# Side-chain changes at a nanobody–N-acetyltransferase interface

The target is an N-acetyltransferase from Hyphomicrobiales.

Target sequence, possibly a single domain: MNITHEEQPAGGRYIVDIDGHVAEMTYTRKSPELISIDHTGVPDALRGKGIAQALAEFAVKQARSGGWKIIPRCSFFQAQVERHPDWQDIVSR

Starting nanobody (VHH), numbered sequentially along the chain: QLQLVESGGGLVQAGGSMRLSCAASRNTDFALMGWHRQAPGKQRELVAKIYSELTAYADSVKGRFTISRDNTKNTVYLQMNSLKVEDTAVYYCAALEPGSVEWYWGQGTQVTVSS

Folding the sequences together gives this model.
């Protein structure tokens, strides 16, 4: 699964594009050590393919590599945190 | 492939100042850029990092070191003031691009602080 990134002044979004259908996870960067994940969107055409989970896993891998923590503001990401006790080290309130 | 080349290291007396430069082979405006250092027999440690205008520093260098960038030159700097013998290390420039989980590393530049 190919995840790309679109830069924005206050953060960005992780993107999966399959045949013109775009799934995304958007975040705001608060500092070099902190982001918030604000929104996750998967179009109906891409449902059931584990794309939102792959986006969340990528965001966590990036946070570990870059040394920042994540504020889970979107409901999908909050649910993923509950299902992954091993993510608690990179979660901020 | 992104390449990072450090320069500006060398020998300096304790209490002195030195400025390191890191030239990137392409635009890094949205990358997390940083300086790390490795003293003999120690693990590599973060010194400072910068994203856009936002900075963070290791406690051991706060108030003495300043990270900055010049996006027109694709260059990141580390201004090191009030140098101490314990700052002696190889200093590495590093970049984490927003679509990657792997850091790009320079080859490093030696900083030696003599008493």
């Amino acid at each position: 699964m190919n995840i790309t990134h679109e830069e924005q002044p206050a953060g960005g979004r992780y993107i999966v594009d399959i045949d013109g259908h775009v799934a995304e996870m958007t975040y705001t960067r608060k500092s070099p050590e902190l982001i918030s994940i604000d929104h996750t969107g998967v179009p109906d055409a891409l449902r059931g393919k584990g794309i939102a989970q792959a986006l969340a896993e990528f965001a966590v891998k990036q946070a570990r590599s870059g040394g920042w923590k994540i504020i889970p503001r979107c409901s999908f990401f909050q649910a993923q945190v509950e299902r992954h006790p091993d993510w608690q080290d990179i979660v901020s309130r | 492939q992104l390449q990072l080349v450090e320069s500006g290291g060398g020998l300096v007396q304790a209490g002195g100042s030195m400025r390191l430069s890191c030239a990137a082979s392409r635009n890094t405006d949205f990358a997390l850029m940083g300086w790390h250092r490795q003293a003999p027999g120690k693990q590599r440690e973060l010194v400072a990092k910068i994203y856009s205008e936002l900075t963070a520093y290791a406690d051991s260098v706060k108030g003495r070191f300043t990270i900055s960038r010049d996006n027109t030159k694709n260059t990141v700097y580390l201004q090191m003031n009030s140098l101490k013998v314990e700052d002696t290390a190889v200093y590495y420039c590093a970049a984490l691009e927003p679509g990657s989980v792997e850091w790009y590393w320079g080859q490093g530049t030696q900083v030696t602080v003599s008493s």

All structures and binding effects described here are computational predictions, and none rests on experimental measurement.

## CDR3 and the neighbouring loops

Step 1 introduces V101W into the starting design, which serves as the template, and the variant ranks far lower. In CDR3, Val101 rests against the target's helical residues Phe58, Lys61 and Gln62, while its backbone hydrogen-bonds to Ser65. The variant has no reliable pose, so crowding by the larger indole ring is only an inference.

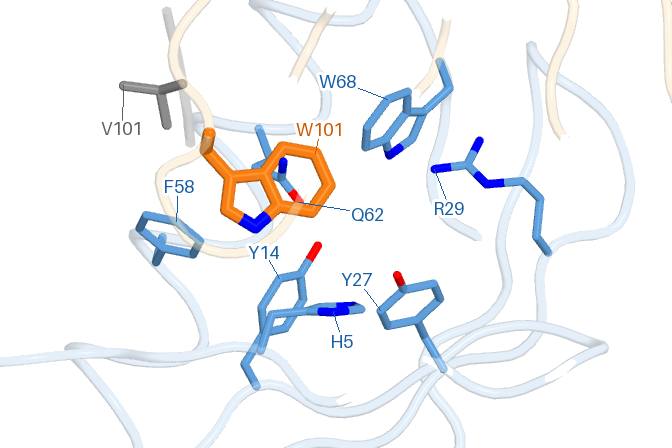
V101W overlaid on the template's pose near target Phe58, Gln62 and Trp68, with the old side chain gray, the new one orange and target residues blue. Dashes in these pictures mark polar contacts in a single prediction; the text counts only contacts that most of the models share.

In step 2, F30D+L54R+P98S sends computed binding sharply down. Binder Phe30 (CDR1) originally lies against target Glu7, Leu54 (CDR2) against target Ser31 and Pro32, and Pro98 (CDR3) against target His5. Three nonpolar side chains become charged or polar at once, and the uncertain model cannot apportion the loss.

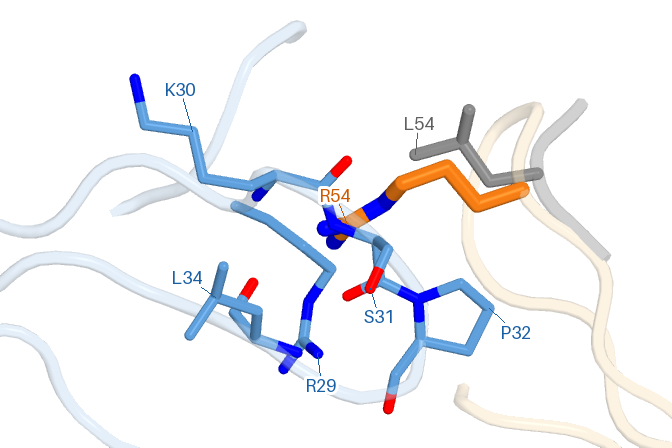
L54R overlaid on the template's pose beside target Arg29, Ser31 and Pro32.

P98K, in step 3, ranks lower than the template. Besides touching target His5, Pro98 makes a backbone hydrogen bond to target Gln62. The lysine's contacts cannot be assigned, but losing the proline ring may loosen this part of the loop.

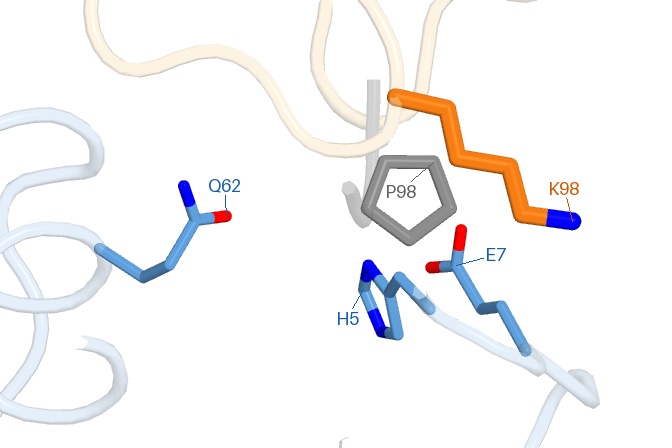
P98K with target His5, Glu7 and Gln62.

Step 4 makes L96I, which is expected to reduce affinity. Leu96 of CDR3 sits against target Ser65 and Trp68. Isoleucine has the same size but branches nearer the backbone, which suggests that shape matters here, although no dependable pose supports that reading.

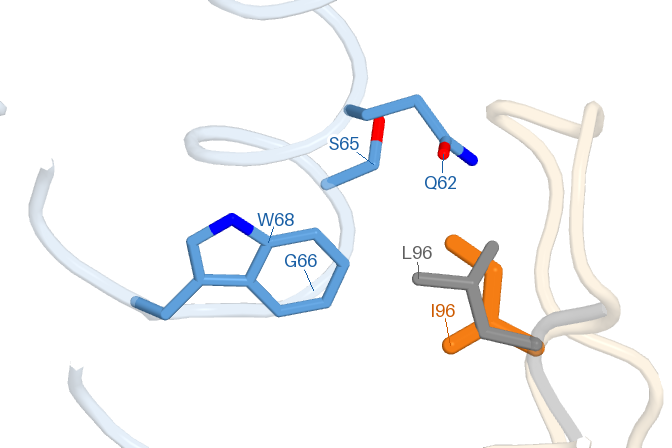
L96I near target Ser65, Gly66 and Trp68.

With S100P in step 5, the design ranks much worse. Binder Ser100 hydrogen-bonds to target Gln62 through its backbone. Proline removes the amide hydrogen and restricts the main chain, either of which could disturb this arrangement; the variant's own placement is unresolved.

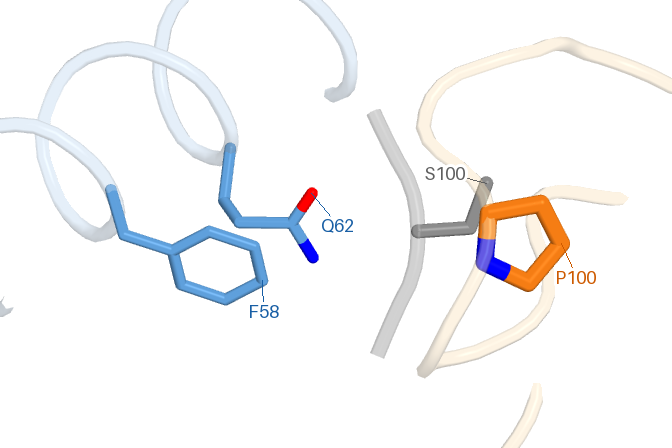
S100P beside target Phe58 and Gln62.

## The CDR1 and CDR2 surfaces and the target helix

Step 6, F30N, lowers computed binding. The ring of binder Phe30 covers Glu7 on a target strand. Asparagine is smaller and polar and presumably offers less packing surface, though its contacts are not reliably modelled.

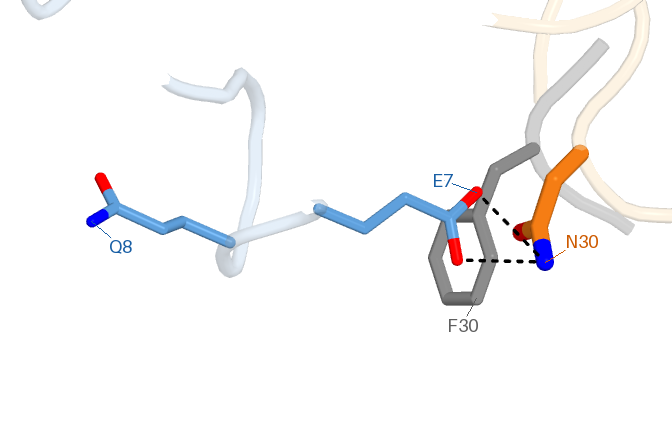
F30N with target Glu7 and Gln8.

T55I+A56G+E102D ranks far lower in step 7. Binder Ala56 meets the target loop at Pro32 and Glu33, whereas binder Thr55 and Glu102 only graze target Pro32 and Ser65, respectively. Glycine removes a contacting methyl group and adds flexibility, but with three changes and an uncertain complex, no single cause can be identified.

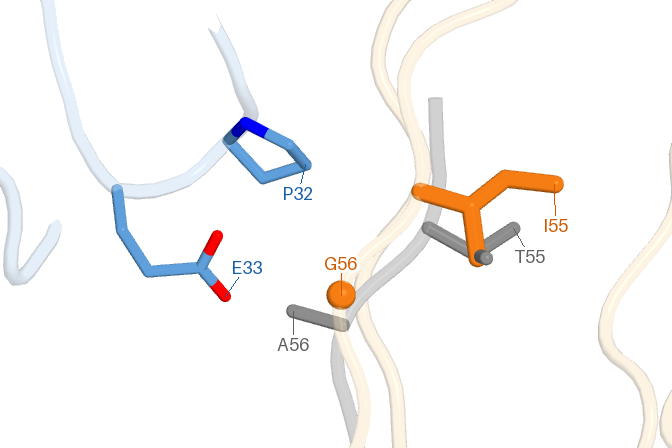
A56G and T55I beside target Pro32 and Glu33.

Step 8 combines F30L+L32K+Y51W and is expected to reduce affinity greatly. In the template, Phe30 contacts target Glu7, Tyr51 contacts target Arg29, and Leu32 nestles among target Pro32, Gly66 and Trp68. A lysine charge could be costly in that largely nonpolar setting. However, the variant cannot be placed with confidence, and the three effects are not separated.

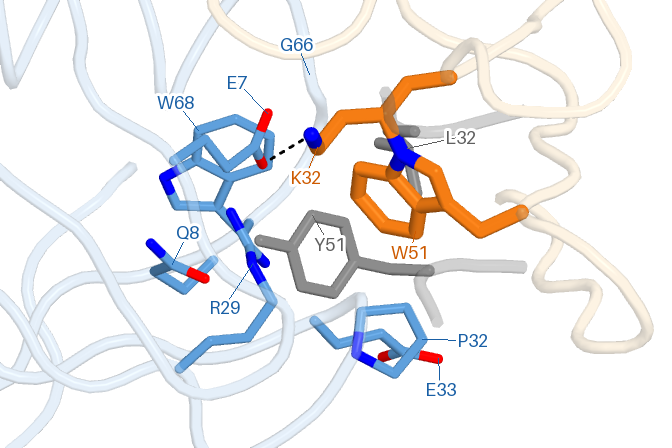
L32K and Y51W among target Arg29, Pro32, Gly66 and Trp68.

Computed binding goes down with V101A in step 9. Alanine lacks the branches that valine presents to target Phe58, Lys61 and Gln62. No trustworthy pose emerges, but together with step 1 the result suggests that an intermediate size suits this helix surface.

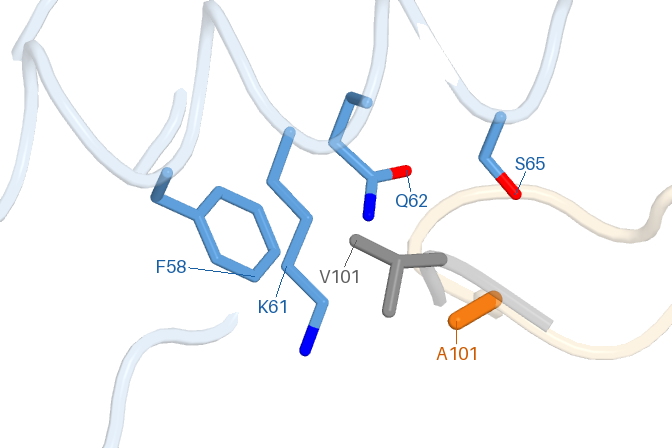
V101A with target Phe58, Lys61, Gln62 and Ser65.

## Position 49 and the target loops

Step 10 introduces K49L, which ranks far worse. Lys49 of CDR2 runs along target Pro32 and Glu33 and hydrogen-bonds to the backbone of target Gly66 and Gly67. The new geometry is uncertain, but a leucine side chain cannot donate those bonds.

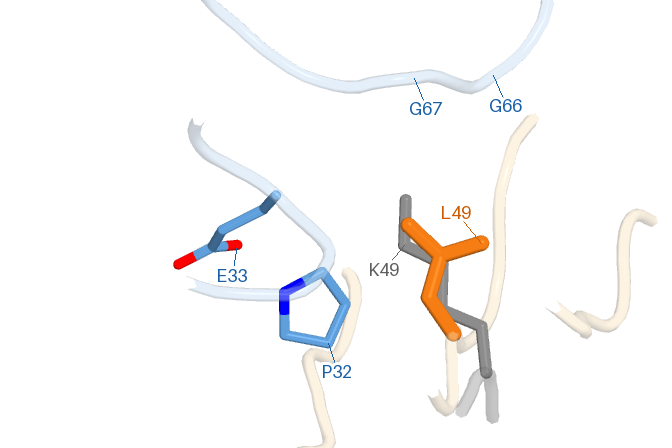
K49L near target Pro32, Glu33, Gly66 and Gly67.

In step 11, K49S+L54F ranks lower. Serine is probably too short to reach the target glycines as lysine does, while phenylalanine enlarges the side chain next to target Ser31 and Pro32. The model does not settle on a binding mode, and either substitution could contribute.

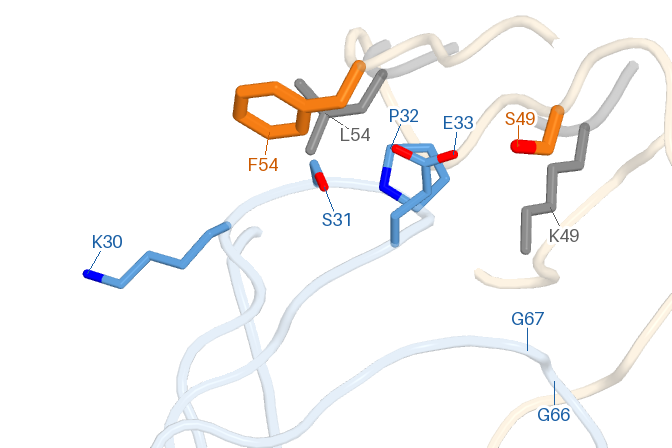
K49S and L54F with target Ser31, Pro32, Gly66 and Gly67.

K49D follows in step 12, and computed binding falls steeply. Aspartate cannot replace lysine as a donor to the target backbone, and it may be repelled by target Glu33. Both explanations are inferred from the template, still the starting design, because the variant lacks a credible pose.

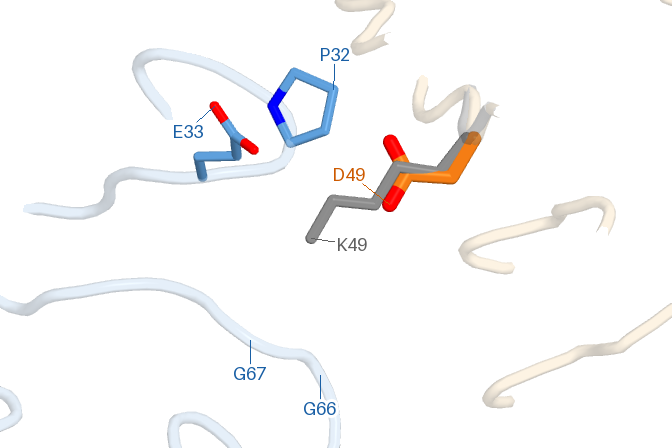
K49D overlaid on the template's pose near target Glu33, Gly66 and Gly67.

## Contacts around target Glu7, Gln62 and Ser65

Step 13 makes F30Y+W103S, which ranks higher and becomes the template. Binder Tyr30 keeps an aromatic ring against target Glu7. Binder Trp103 lies on target Ser65 and Gly66 and hydrogen-bonds to Ser65, whereas its serine replacement only brushes Ser65. Binder Val101 also loses its packing with target Gln62. These contacts do not explain the gain, and neither substitution can be credited alone.

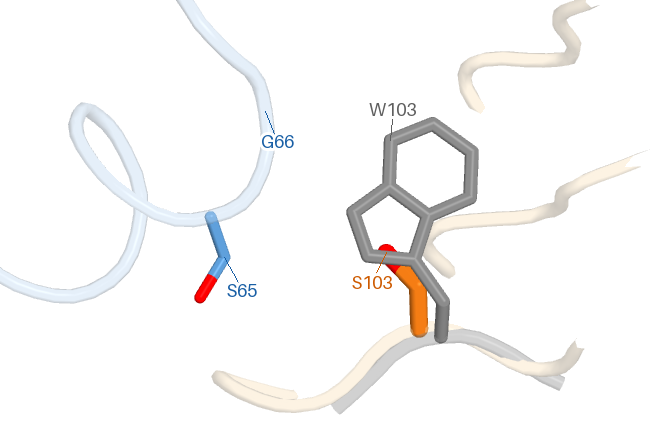
W103S beside target Ser65 and Gly66.

L96Q+E97T, in step 14, ranks far below the new template. Binder Leu96 supplies nonpolar contact with target Ser65 and Trp68, and the backbone of binder Glu97 bonds to target Gln62. Polar glutamine may suit the tryptophan poorly, or branched threonine may distort the loop, but the predicted complex is too uncertain to say.

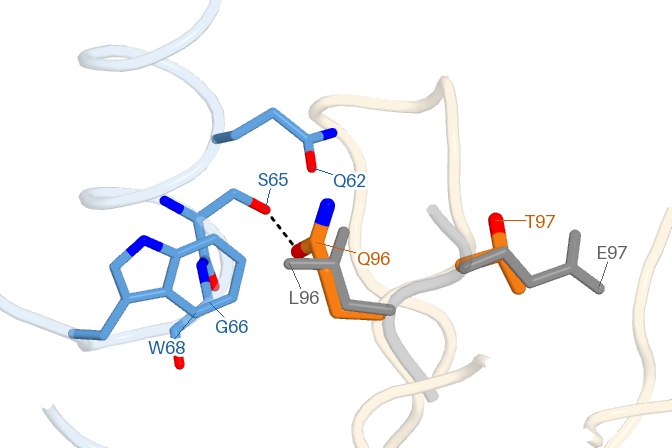
L96Q and E97T with target Gln62, Ser65 and Trp68.

Step 15 pairs K49Q+S100Y and is expected to reduce affinity. Binder Gln49 retains contact with target Pro32 and the bond to Gly66, but loses lysine's contacts with Glu33 and Gly67. Binder Tyr100 keeps the backbone bond to target Gln62 without adding packing. The losses at position 49 are a plausible cause, though not an isolated one.

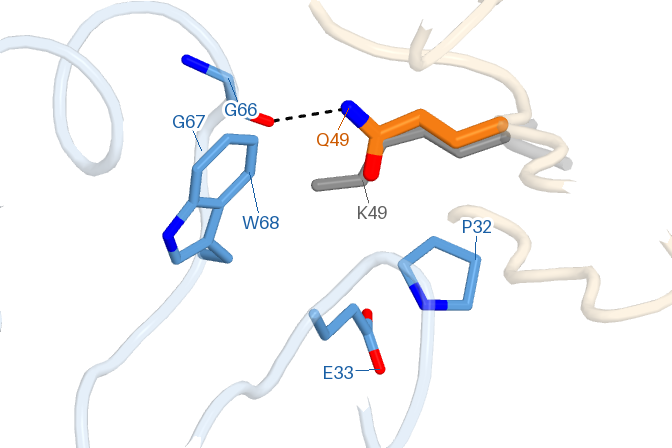
K49Q near target Pro32, Glu33, Gly66 and Gly67.

## Position 101 and the CDR2 patch

In step 16, V101W is applied to the template carrying Tyr30 and Ser103, and it ranks much lower. Valine here contacts target Phe58 and Lys61, with its backbone bonded to Ser65. As in step 1, the tryptophan variant has no well-defined placement, and its bulk may be hard to accommodate.

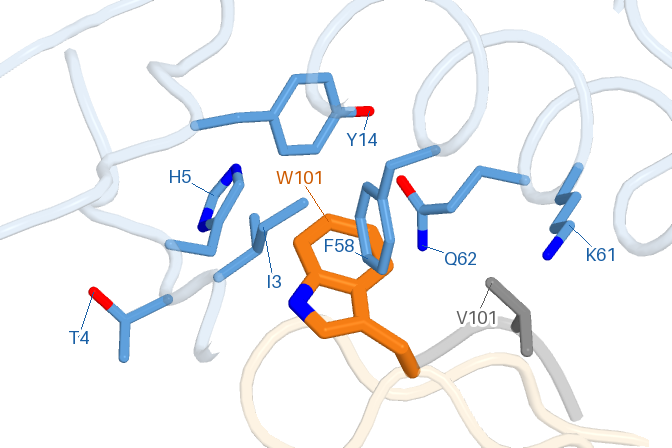
V101W overlaid on the template's pose near target Tyr14, Phe58, Lys61 and Gln62.

Step 17 brings D29G+Y51W+V101W, and computed binding goes up, so all three are carried forward. Where binder Tyr51 meets only target Arg29, Trp51 also reaches Pro32, Ile35 and Trp68, a nonpolar patch suited to a broad ring. Binder Trp101 keeps valine's contacts and adds packing with target Gln62. Binder position 29 has no persistent contact before or after.

Elsewhere, binder Tyr30, Leu54 and Pro98 gain contact with target Pro9, Arg29 and Glu7, respectively. The hydrogen bonds from binder Lys49 to target Gly67 and from binder Glu97 to target Gln62 are lost. The wider footprint of Trp51 may drive the gain, but Y51W is never tested alone and is also part of the poorly ranked combination in step 8.

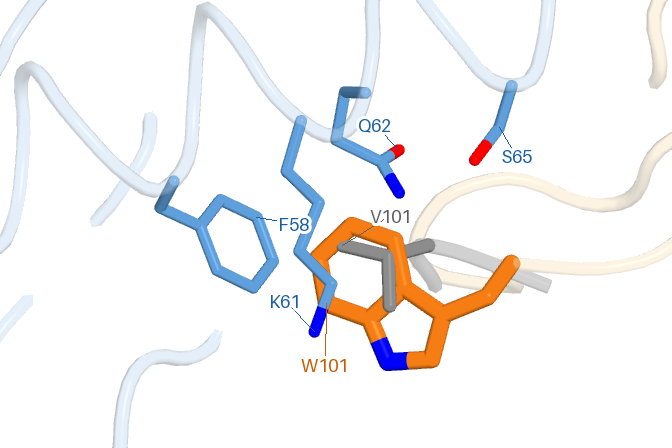
V101W with target Phe58, Lys61, Gln62 and Ser65.

The reversion W101V in step 18 ranks better and becomes the template. Val101 keeps the contacts with target Phe58, Lys61 and Ser65 while giving up Gln62. Binder Lys49 gains bonds to the backbone of target Pro32 and Gly67, plus packing with Glu33. Binder Tyr30 loses target Pro9, and binder Gly99 loses a backbone bond to target Gln62. The smaller residue may let the nanobody seat more favorably, and step 17 appears to improve despite Trp101.

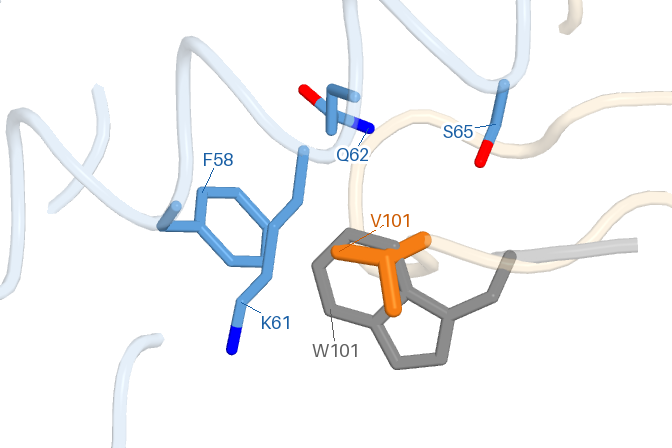
W101V beside target Phe58, Lys61, Gln62 and Ser65.

Step 19, K49R+T55Y+V101E, ranks far lower. Binder Arg49 forms a salt bridge with target Glu33 and keeps the bond to Gly66, but loses those to Pro32 and Gly67. Binder Glu101 forms a salt bridge with target Lys61 but leaves Phe58, and Tyr55, like threonine, hardly reaches target Pro32. Target Gln62 gains a backbone bond from binder Gly99 and loses those from Glu97 and Pro98. The new charge pairs apparently fail to offset what is lost, though individual effects remain unknown.

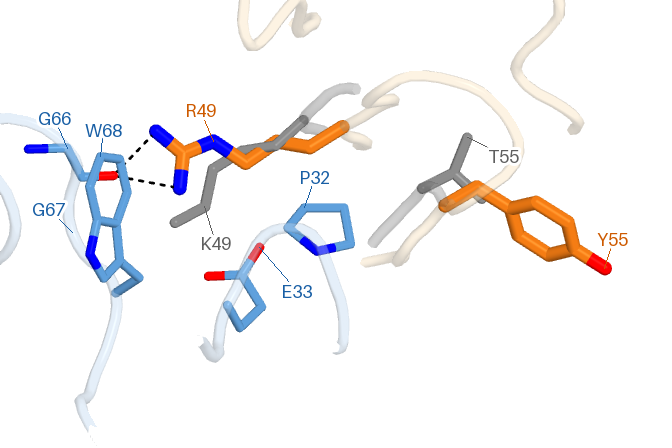
K49R and T55Y near target Pro32, Glu33, Gly66 and Gly67.

## The whole interface

The best design comes from step 18 and carries D29G+F30Y+Y51W+W103S. It ranks far higher than the starting nanobody, and its interface is predicted with moderate confidence.

Final sequence: QLQLVESGGGLVQAGGSMRLSCAASRNTGYALMGWHRQAPGKQRELVAKIWSELTAYADSVKGRFTISRDNTKNTVYLQMNSLKVEDTAVYYCAALEPGSVESYWGQGTQVTVSS

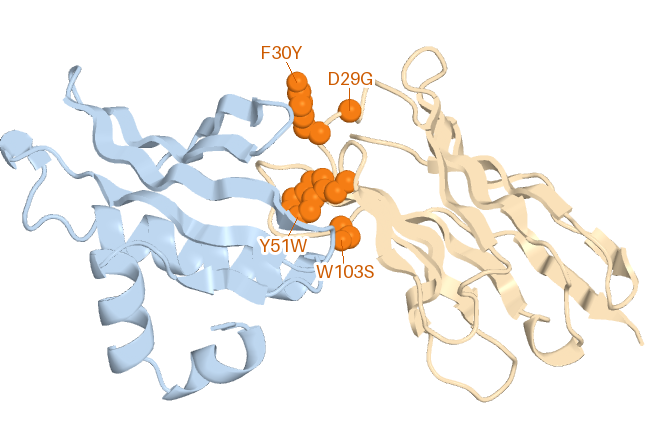
The final complex, with the target pale blue, the binder pale orange and side chains that differ from the start as orange spheres.

The predictions favor aromatic residues facing the target's strands: binder Tyr30 against target Glu7 and Gln8, and binder Trp51 across target Arg29 and Ile35 and the loop residues Pro32 and Trp68. Both arrive in combinations, as do Gly29 and Ser103, so their separate contributions are uncertain. Binder Leu32, Leu54 and Ala56 complete a nonpolar surface around target Pro32, and binder Ser52 bonds to the backbone of target Pro9. At binder position 49, lysine is preferred, probably as a long donor that reaches the backbone of both neighbouring target loops.

In CDR3, the predictions favor leucine at 96, proline at 98 and a medium-sized hydrophobic valine at 101. The loop's backbone should remain able to bond to target Gln62 through positions 97, 98 and 100, and to target Ser65 through position 101. The computed results argue against replacing Lys49, placing proline at 100 or a small polar residue at 30, enlarging or shrinking Val101, and trading packing and backbone hydrogen bonds for salt bridges.